The target is a winged helix domain-containing Rok repressor protein from Bacillaceae: MRYTKKESNELIAAAFHLLRARKVATPKQIADDLEAQTGKRVSSPSAFMVKVIERYPSVVKPRRGVYMVREG

The starting binder is an antibody Fv: VH: QVQLVQSGPEVKKPGASVKVSCKASGYSSSRHNISWVRQAPGQGLEWLGWIIFIAGYANYAQKFQGRVTMTTDTSTSTASMELRSLRSDDTAVYYCARTKVIKIKDDKGRRAKTLDPWGQGTLVTVSS VL: DIQMTQSPVSLSASVGDRVTITCRASQSISKYLNWYQQKPGRAPKLLIYYASYLHTGGPSRFSGRGSETEFSLTISSLQPEDFATYYCQQNDFLHTTFGQGTKLEIK

Co-folded model of the target and the binder:
């Protein structure tokens, strides 16, 4: 299932704030949070996080499979 | 059983702002996602937006983008909605309602959402 | 935004009648449609979700049907407490919209 550009942007923003609230998360944790909170499921969690970083450069990958929001 | 209790009625002049609060009580040890819906006298229901409690992230209806701010306070289990630059056509009853994602999944893994329960409503009157 | 159109806008009926209210979406919303009942001076109450599921504690005389763009709410035998305004709501998207409402009045 593909989302509209507007829906995708809103999911990306929600994911950023969910990551910020968790402090540290895997792509699966963020995808699970999105489903639980919005009812929407991203099909490729790791690929989705690339889009999140692209929009929110403060999101960093301190190690393989792990994401966080850089404070600053 | 979750109950949502809203703040009391407000009377405002055009150009002012109003803040309506919505407190979860009952069995509520959990934080709730909240939608805000208004109803002008004799009119239908109009959704303003919602807030994801654990993220502190709000998503607003396009009509209200720029005029509305939704926030949560974890220490009091309270959601709030502020509407700015009030006009007379903002006179309405403002409801909060819990947005709940239910377990039913479609064949694409998406889930349905409901608004249940609703607060009692808060009358906001905007008059000069 | 998805427009939700209810029909009729107003309806008069007698206790015991079978009543059907319709709701049409401007684009497909699969089965992501809810129905709410609202009595004057009261907050709306969830009645039906996911097009056809009766909310817990709701009377069995209420049923919902439909998918994609066409939906209906049926009351099999109207009771005095069913005179209210009924709203459909789409929630297939992050943003939601309501129909304009159907006021059901006693004849």
């Amino acid at each position: 299932m593909r989302y509209t550009k507007k829906e995708s942007n809103e999911l990306i923003a929600a994911a950023f704030h969910l990551l910020r609230a968790r402090k540290v998360a895997t792509p699966k944790q963020i995808a699970d949070d999105l489903e639980a909170q919005t009812g929407k499921r991203v099909s490729s969690p790791s690929a989705f996080m690339v889009k999140v970083i692209e929009r929110y450069p403060s999101v960093v990958k301190p190690r393989r499979g792990v994401y966080m929001v850089r404070e600053g | 059983q979750v109950q949502l209790v809203q703040s009391g009625p407000e009377v405002k002049k055009p150009g002012a702002s109003v803040k309506v609060s919505c407190k979860a009580s009952g069995y509520s040890s959990s934080r709730h996602n909240i939608s805000w819906v208004r109803q002008a006298p004799g009119q239908g229901l109009e959704w303003l937006g919602w807030i994801i409690f654990i993220a502190g992230y709000a998503n607003y209806a396009q009509k209200f983008q720029g005029r509305v701010t939704m926030t949560t306070d974890t220490s009091t289990s309270t959601a709030s909605m502020e509407l700015r630059s009030l006009r007379s056509d903002d006179t309405a009853v403002y409801y909060c309602a819990r947005t709940k994602v239910i377990k039913i999944k479609d064949d694409k893994g998406r889930r349905a959402k409901t608004l249940d329960p609703w607060g009692q409503g808060t009358l906001v009157t905007v008059s000069s | 935004d998805i427009q939700m159109t209810q029909s009729p806008v107003s309806l008069s009926a007698s206790v015991g009648d079978r009543v059907t209210i319709t709701c049409r979406a401007s684009q497909s919303i699969s089965k992501y449609l809810n129905w709410y009942q609202q009595k004057p001076g009261r907050a709306p109450k969830l009645l039906i979700y996911y097009a056809s599921y009766l909310h817990t504690g709701g009377p069995s005389r209420f049923s919902g049907r439909g998918s994609e763009t066409e939906f209906s709410l049926t009351i099999s035998s109207l009771q005095p407490e069913d005179f209210a305004t009924y709203y459909c709501q789409q929630n297939d998207f992050l943003h939601t919209t309501f129909g304009q409402g159907t006021k059901l009045e006693i004849k």

The site spans two helical stretches of the target, Glu7 to Ala21 and Glu35 to Thr38, plus the loop residues Tyr3, Gly39 and Lys40. Binder residues are marked heavy or light, and all others belong to the target. Numbering runs sequentially along each chain rather than following an antibody scheme.

Every structure and outcome here is a computed prediction, untested by experiment. Each mutant is made from, and compared with, the best design so far, the incumbent.

## Heavy 55, 109 and 110

What's the likely effect of heavy Ala55Thr, Gly109Gln and Arg110Glu? A large loss in predicted binding. In the incumbent, heavy Ala55 rests against target His17 and Leu18, heavy Gly109 grazes Glu35, Gly39 and Arg41, and heavy Arg110 touches Met1 near the positive Lys40. Reversing the charge beside Lys40 sounds attractive, yet the mutant cannot be placed reliably on the target, and we cannot tell which mutation is responsible.

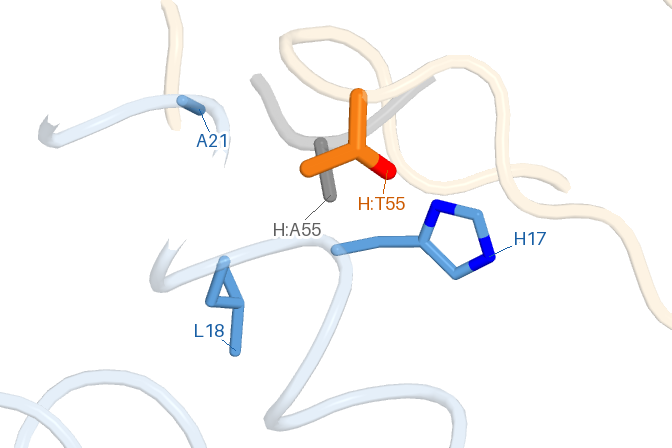
Heavy Ala55Thr, with the old side chain gray, the new one orange, and target His17, Leu18 and Ala21 blue. Each close-up shows one of several predicted models, with close polar atoms joined by dashes; the text counts only contacts that most of the models share.

## Heavy 110

How does heavy Arg110Lys change binding? Predicted binding stays about as it is, and the incumbent remains. Lysine keeps the charge in CDR-H3 but makes no lasting contact, leaving both Met1 and the repulsive Lys40. The salt bridge from heavy Lys105 to Glu35 and the backbone hydrogen bond from heavy Arg111 to Gly39 also go, suggesting that these are dispensable or that their loss is offset.

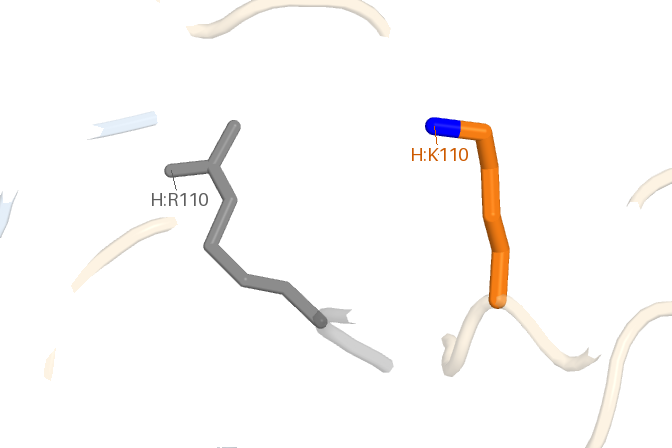
Heavy Arg110Lys, with the old binder laid onto the new pose and no target residue near enough to draw.

## Heavy 52, 108 and 110

Would a mutant with heavy Ile52Pro, Lys108Phe and Arg110Phe bind better or worse than the incumbent? Far worse, by prediction. Heavy Ile52 in CDR-H2 lies against Gln37, and the two basic residues touch Met1, whereas the mutant has no dependable binding arrangement. Proline could distort the backbone, but the two aromatic rings are suspects too.

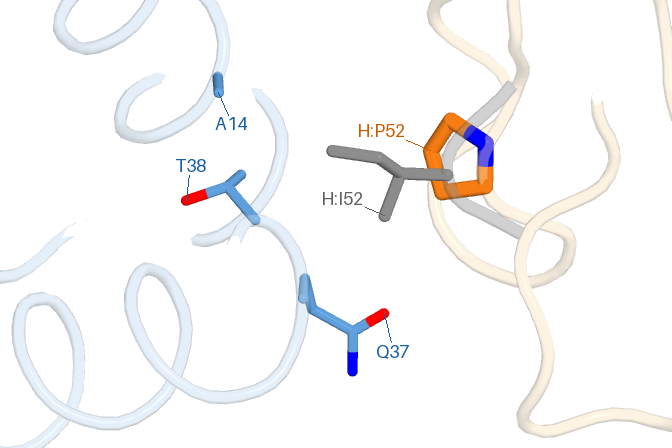
Heavy Ile52Pro laid onto the incumbent's pose, beside target Ala14, Gln37 and Thr38.

## Heavy 101

Would heavy Val101Ile make the binder better? Probably not; predicted binding looks unchanged, so valine stays. This CDR-H3 valine lies along target residues Ala36 to Gly39. Isoleucine keeps all of these but Ala36, so its extra carbon apparently finds no further surface to cover.

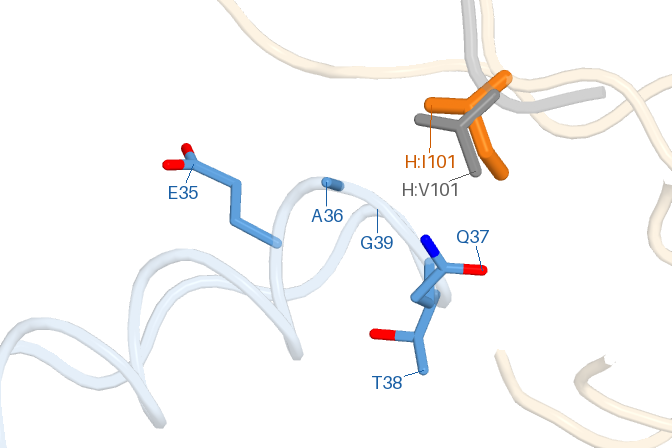
Heavy Val101Ile beside the target stretch from Glu35 to Gly39.

## Heavy 52 and 59, light 94

What should we expect from heavy Ile52Val and Asn59Lys with light Leu94Gly? A steep drop in predicted binding, with no trustworthy pose. Valine shortens the side chain touching Gln37, and glycine removes the one covering Glu10 and Thr38. Lysine might suit Glu10, which heavy Asn59 just brushes, but lost packing plausibly outweighs any attraction.

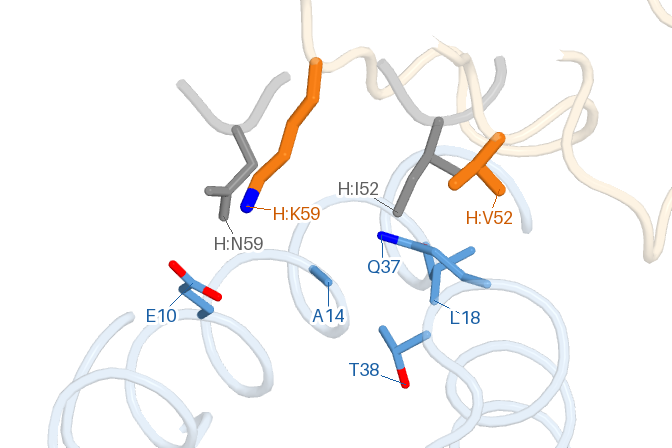
Heavy Ile52Val and Asn59Lys with target Glu10, Ala14, Leu18, Gln37 and Thr38.

## Heavy 54 and 110, light 95

What do heavy Ile54Val and Arg110Lys with light His95Pro do to binding? They erode it severely in the prediction, leaving no convincing complex. Heavy Arg110Lys is neutral alone, so suspicion falls on the others. Valine trims the side chain that meets Leu18, while proline cannot make the hydrogen bond that light His95 gives Glu10 and may bend CDR-L3.

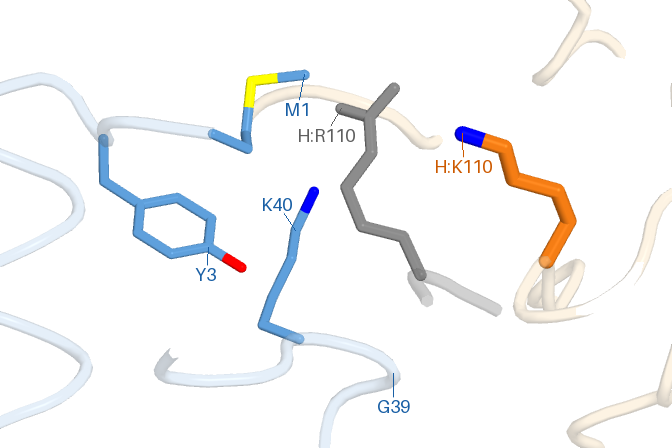
Heavy Arg110Lys laid onto the incumbent's pose, near target Met1, Tyr3, Gly39 and Lys40.

## Heavy 105 and 113, light 93

Would heavy Lys105Asp and Lys113Gln with light Phe93Asn bind better or worse? Better, the prediction says, and this mutant becomes the incumbent. Where heavy Lys113 hardly reaches Thr38, glutamine packs against it and hydrogen bonds to its backbone. Light Asn93 still touches Glu7.

There are costs: heavy Asp105 gives up the salt bridge to Glu35, heavy Asn33 loses a hydrogen bond to Gln37, and heavy Trp50 leaves Thr38. The new bond is a plausible source of the gain, since helix ends expose backbone groups, but no mutant isolates it.

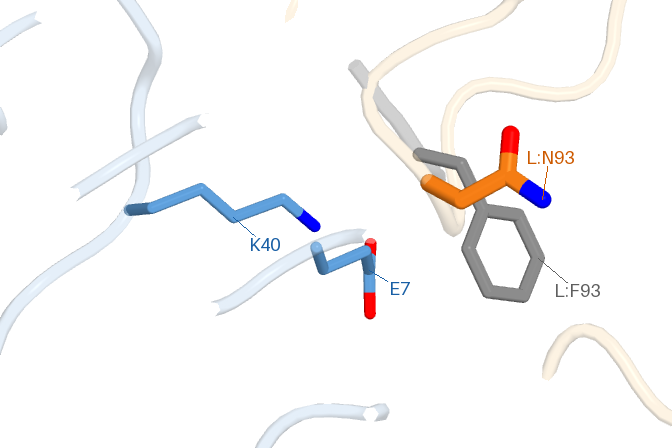
Light Phe93Asn beside target Glu7 and Lys40.

## Heavy 57

Would heavy Tyr57Glu improve the binder? Probably not; it looks far worse in the prediction. The tyrosine ring in CDR-H2 covers Ala13, Ala14 and His17, and without it no reliable pose emerges. Two alanines make a low, nonpolar patch, which presumably suits a broad ring much better than a charge that needs water.

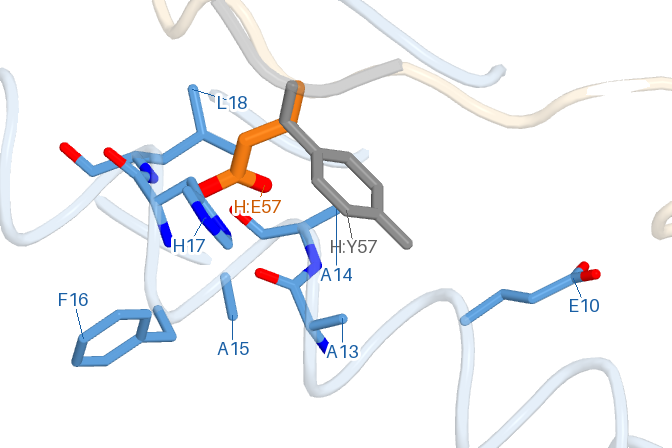
Heavy Tyr57Glu laid onto the incumbent's pose, facing target Ala13, Ala14, His17 and their neighbours.

## Light 94

What's the likely effect of light Leu94Phe? A large predicted loss. The ring touches the same residues as leucine: Glu10, Leu11, Thr38 and Lys40. Nearby, light Asp92 loses a backbone hydrogen bond to Lys40. The bulkier side chain may unsettle this particular version of CDR-L3, but the contacts hardly explain so large a drop.

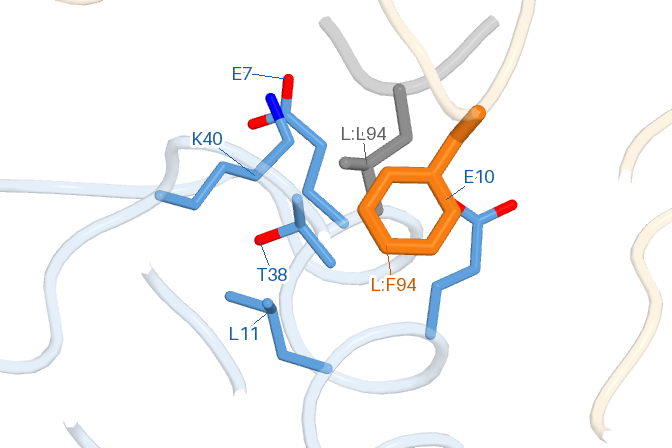
Light Leu94Phe among target Glu7, Glu10, Leu11, Thr38 and Lys40.

## Heavy 52

How does heavy Ile52Thr change binding? It is predicted to weaken it greatly. Isoleucine presses on Gln37, while the threonine mutant finds no settled position on the target. Threonine is similarly branched but smaller and polar, so this spot probably needs nonpolar bulk. That also fits the mutants carrying proline and valine here.

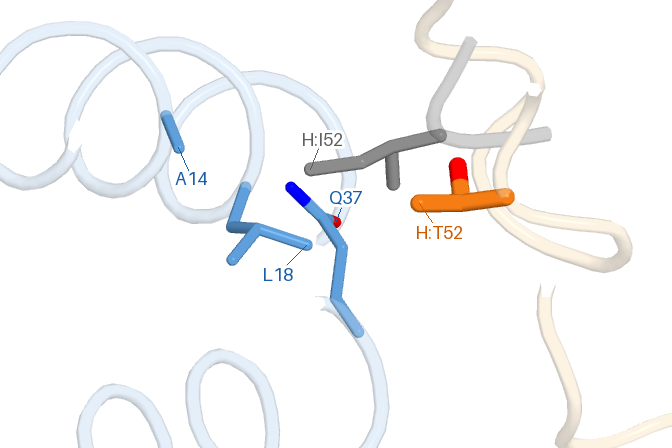
Heavy Ile52Thr near target Ala14, Leu18 and Gln37.

## Heavy 106, light 94 and 95

Would heavy Asp106Ser with light Leu94Phe and His95Tyr bind better or worse than the incumbent? Much worse, as modelled. Light Tyr95 keeps the hydrogen bond to Glu10 and adds packing against it and Lys6, and light Phe94 retains leucine's partners. However, heavy Ser106 drops a faint contact with Arg41, and heavy Gln113 stops packing against Thr38. Light Leu94Phe, already harmful alone in this incumbent, could account for the loss.

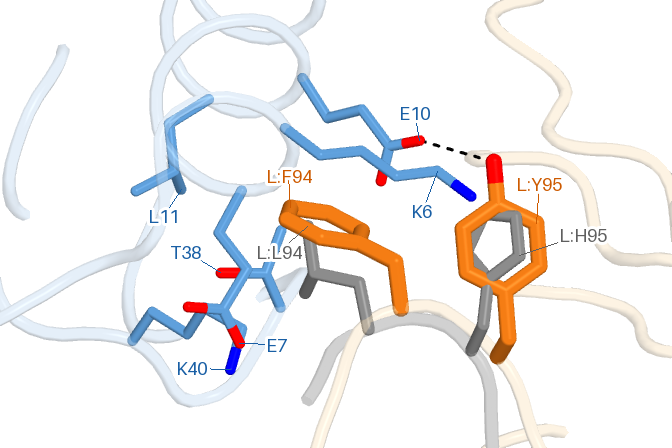
Light Leu94Phe and His95Tyr with target Lys6, Glu7, Glu10, Leu11, Thr38 and Lys40.

## Heavy 33, 57 and 109

Would heavy Asn33Thr, Tyr57Trp and Gly109Ile make the binder better? Probably not; the prediction is about level, and none is kept. Heavy Thr33 in CDR-H1 adds a hydrogen bond to Gln37, heavy Trp57 extends tyrosine's footprint to Glu10, and heavy Ile109, like glycine, only skims Arg41. Meanwhile light Leu94 loses Thr38. Another aromatic ring therefore seems acceptable over the alanine patch, though gains and losses may be cancelling.

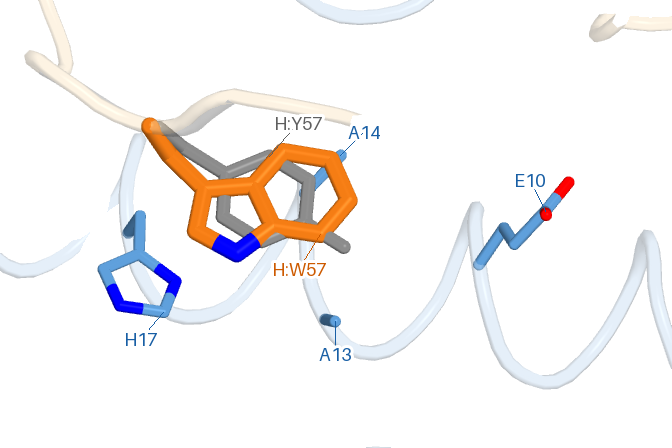
Heavy Tyr57Trp against target Glu10, Ala13, Ala14 and His17.

## Heavy 54 and 106, light 32

What should follow from heavy Ile54Leu and Asp106Leu with light Tyr32Asn? A loss in predicted binding. Heavy Ile54 sits against Leu18, whereas leucine, branched differently, only grazes Ala21. The other mutations remove marginal contacts, heavy Asp106 with Arg41 and light Tyr32 with Met1. Lost hydrophobic packing is a reasonable explanation, though it is not isolated here.

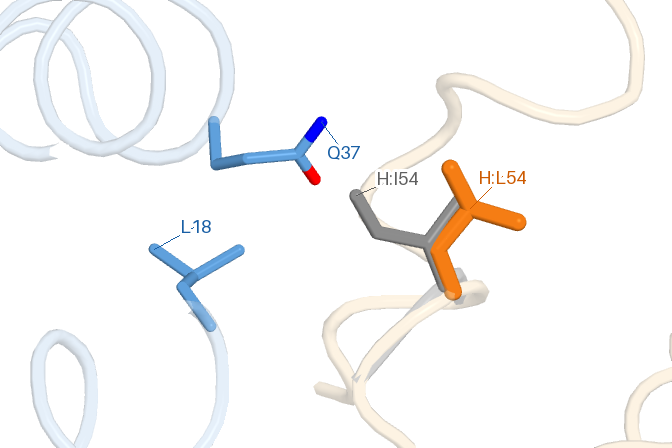
Heavy Ile54Leu near target Leu18 and Gln37.

## Heavy 53 and 113

How do heavy Phe53Ala and Gln113Arg change binding? They boost it in the prediction, and both pass into the new incumbent. Heavy Phe53 scarcely meets Gln37, so alanine sacrifices little contact. Heavy Arg113 preserves the packing against Thr38 and the hydrogen bond to its backbone, despite approaching the like charge of Lys40. Light Leu94 gains a backbone hydrogen bond to Glu7. These small differences do not reveal which mutation helps.

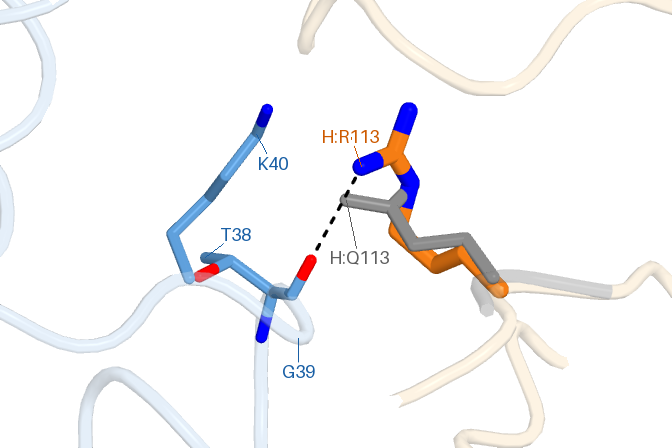
Heavy Gln113Arg beside target Thr38, Gly39 and Lys40.

## Light 93

Would the light Asn93Phe mutant bind better or worse than the incumbent? Better, as computed, and it takes over. Asparagine by now only brushes Glu7, while phenylalanine lies against Tyr3, Glu7, Glu10, Leu11 and Lys40. A ring can cover both nonpolar residues and the carbon stems of charged ones, which apparently outweighs light Leu94 losing its contacts with Glu7, Leu11 and Lys40.

Notice that this restores the starting residue, which originally packed only against Glu7. The same side chain can do more when its surroundings change.

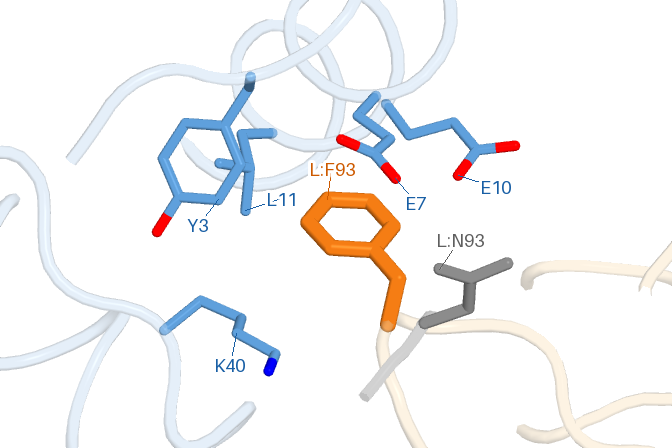
Light Asn93Phe among target Tyr3, Glu7, Glu10, Leu11 and Lys40.

## Heavy 54 and 55, light 95

Would heavy Ile54Lys and Ala55Met with light His95Arg improve the binder? Probably not; predicted binding is far worse. Heavy Lys54 keeps isoleucine's current contact with Gln37 and forms a salt bridge with Asp33. Light Arg95 turns the hydrogen bond to Glu10 into a salt bridge, and heavy Met55 reaches beyond His17 and Leu18 to Ala14, Leu34 and Gln37. But each new charge also meets a like charge, Arg22 and Lys6 respectively. Repulsion or crowding may outweigh the added contacts.

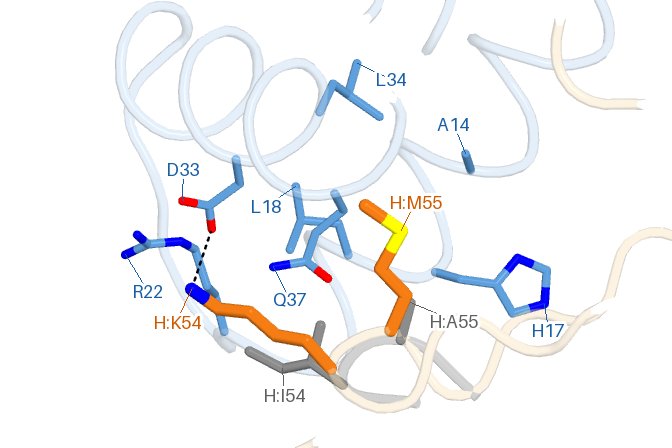
Heavy Ala55Met and Ile54Lys with target His17, Leu18, Arg22, Asp33, Gln37 and their neighbours.

## Light 55 and 94

What's the likely effect of light His55Gln and Leu94Phe? No real change in predicted binding, so the incumbent stays. Light position 55, in CDR-L2, has no steady contact with either side chain. Light Phe94 keeps Glu10 and Thr38 and adds Leu11 and Ala14. Its earlier penalty is absent, perhaps because the neighbouring light Phe93 changes how the loop sits, though the other differences could also matter.

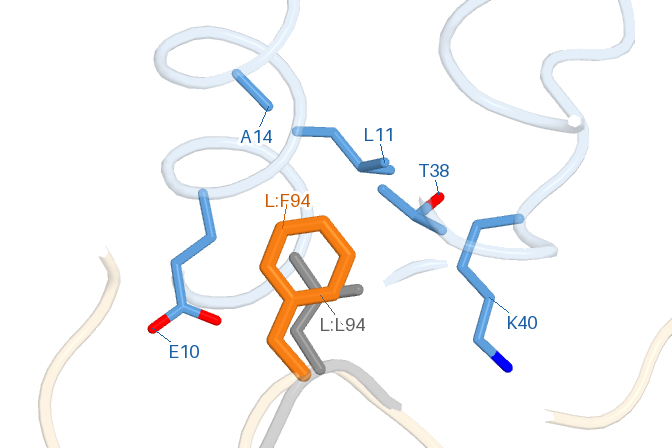
Light Leu94Phe with target Glu10, Leu11, Ala14, Thr38 and Lys40.

## What this target wants

The best design overall is: VH: QVQLVQSGPEVKKPGASVKVSCKASGYSSSRHNISWVRQAPGQGLEWLGWIIAIAGYANYAQKFQGRVTMTTDTSTSTASMELRSLRSDDTAVYYCARTKVIKIDDDKGRRARTLDPWGQGTLVTVSS VL: DIQMTQSPVSLSASVGDRVTITCRASQSISKYLNWYQQKPGRAPKLLIYYASYLHTGGPSRFSGRGSETEFSLTISSLQPEDFATYYCQQNDFLHTTFGQGTKLEIK

It carries heavy Phe53Ala, Lys105Asp and Lys113Arg, with the light chain back at its starting sequence. Its interface is confidently modelled, and it is predicted to bind far better than the start.

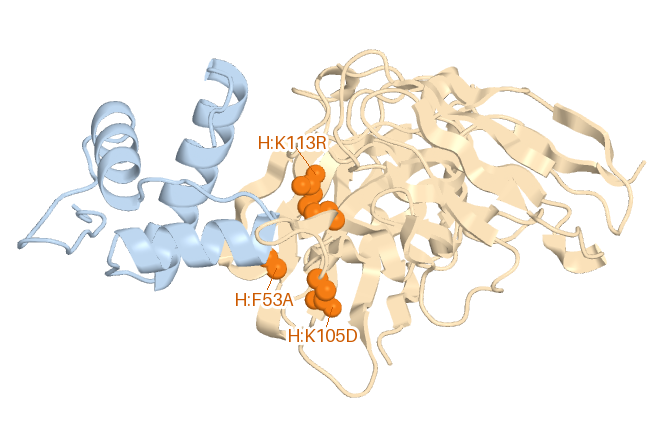
The final complex, with the target pale blue, the binder pale orange and side chains that differ from the start as orange spheres.

In CDR-H2, the predictions favor an aromatic ring at heavy 57 over Ala13, Ala14 and His17, and isoleucine at heavy 52 against Gln37. Less directly, they support keeping heavy Ile54 and the small Ala55. Around the end of the other helix, they favor arginine or glutamine at heavy 113, bonding to the backbone of Thr38. Heavy Trp50 and Val101 pack on that same threonine, heavy Asn33 hydrogen bonds to Gln37, and heavy Arg111 pairs with Glu35.

In CDR-L3, they favor light Phe93 spanning Tyr3, Glu7 and Leu11, light Leu94 against Glu10 and Thr38, and light His95 bonding to Glu10.

They argue against a small polar residue at heavy 52 or an acid at heavy 57. Phenylalanine at light 94 looks neutral at best, and combinations that put proline or glycine at contact positions fare badly. Be wary, too, of new salt bridges that bring a like charge close: on this surface, extra contacts do not reliably improve predicted binding.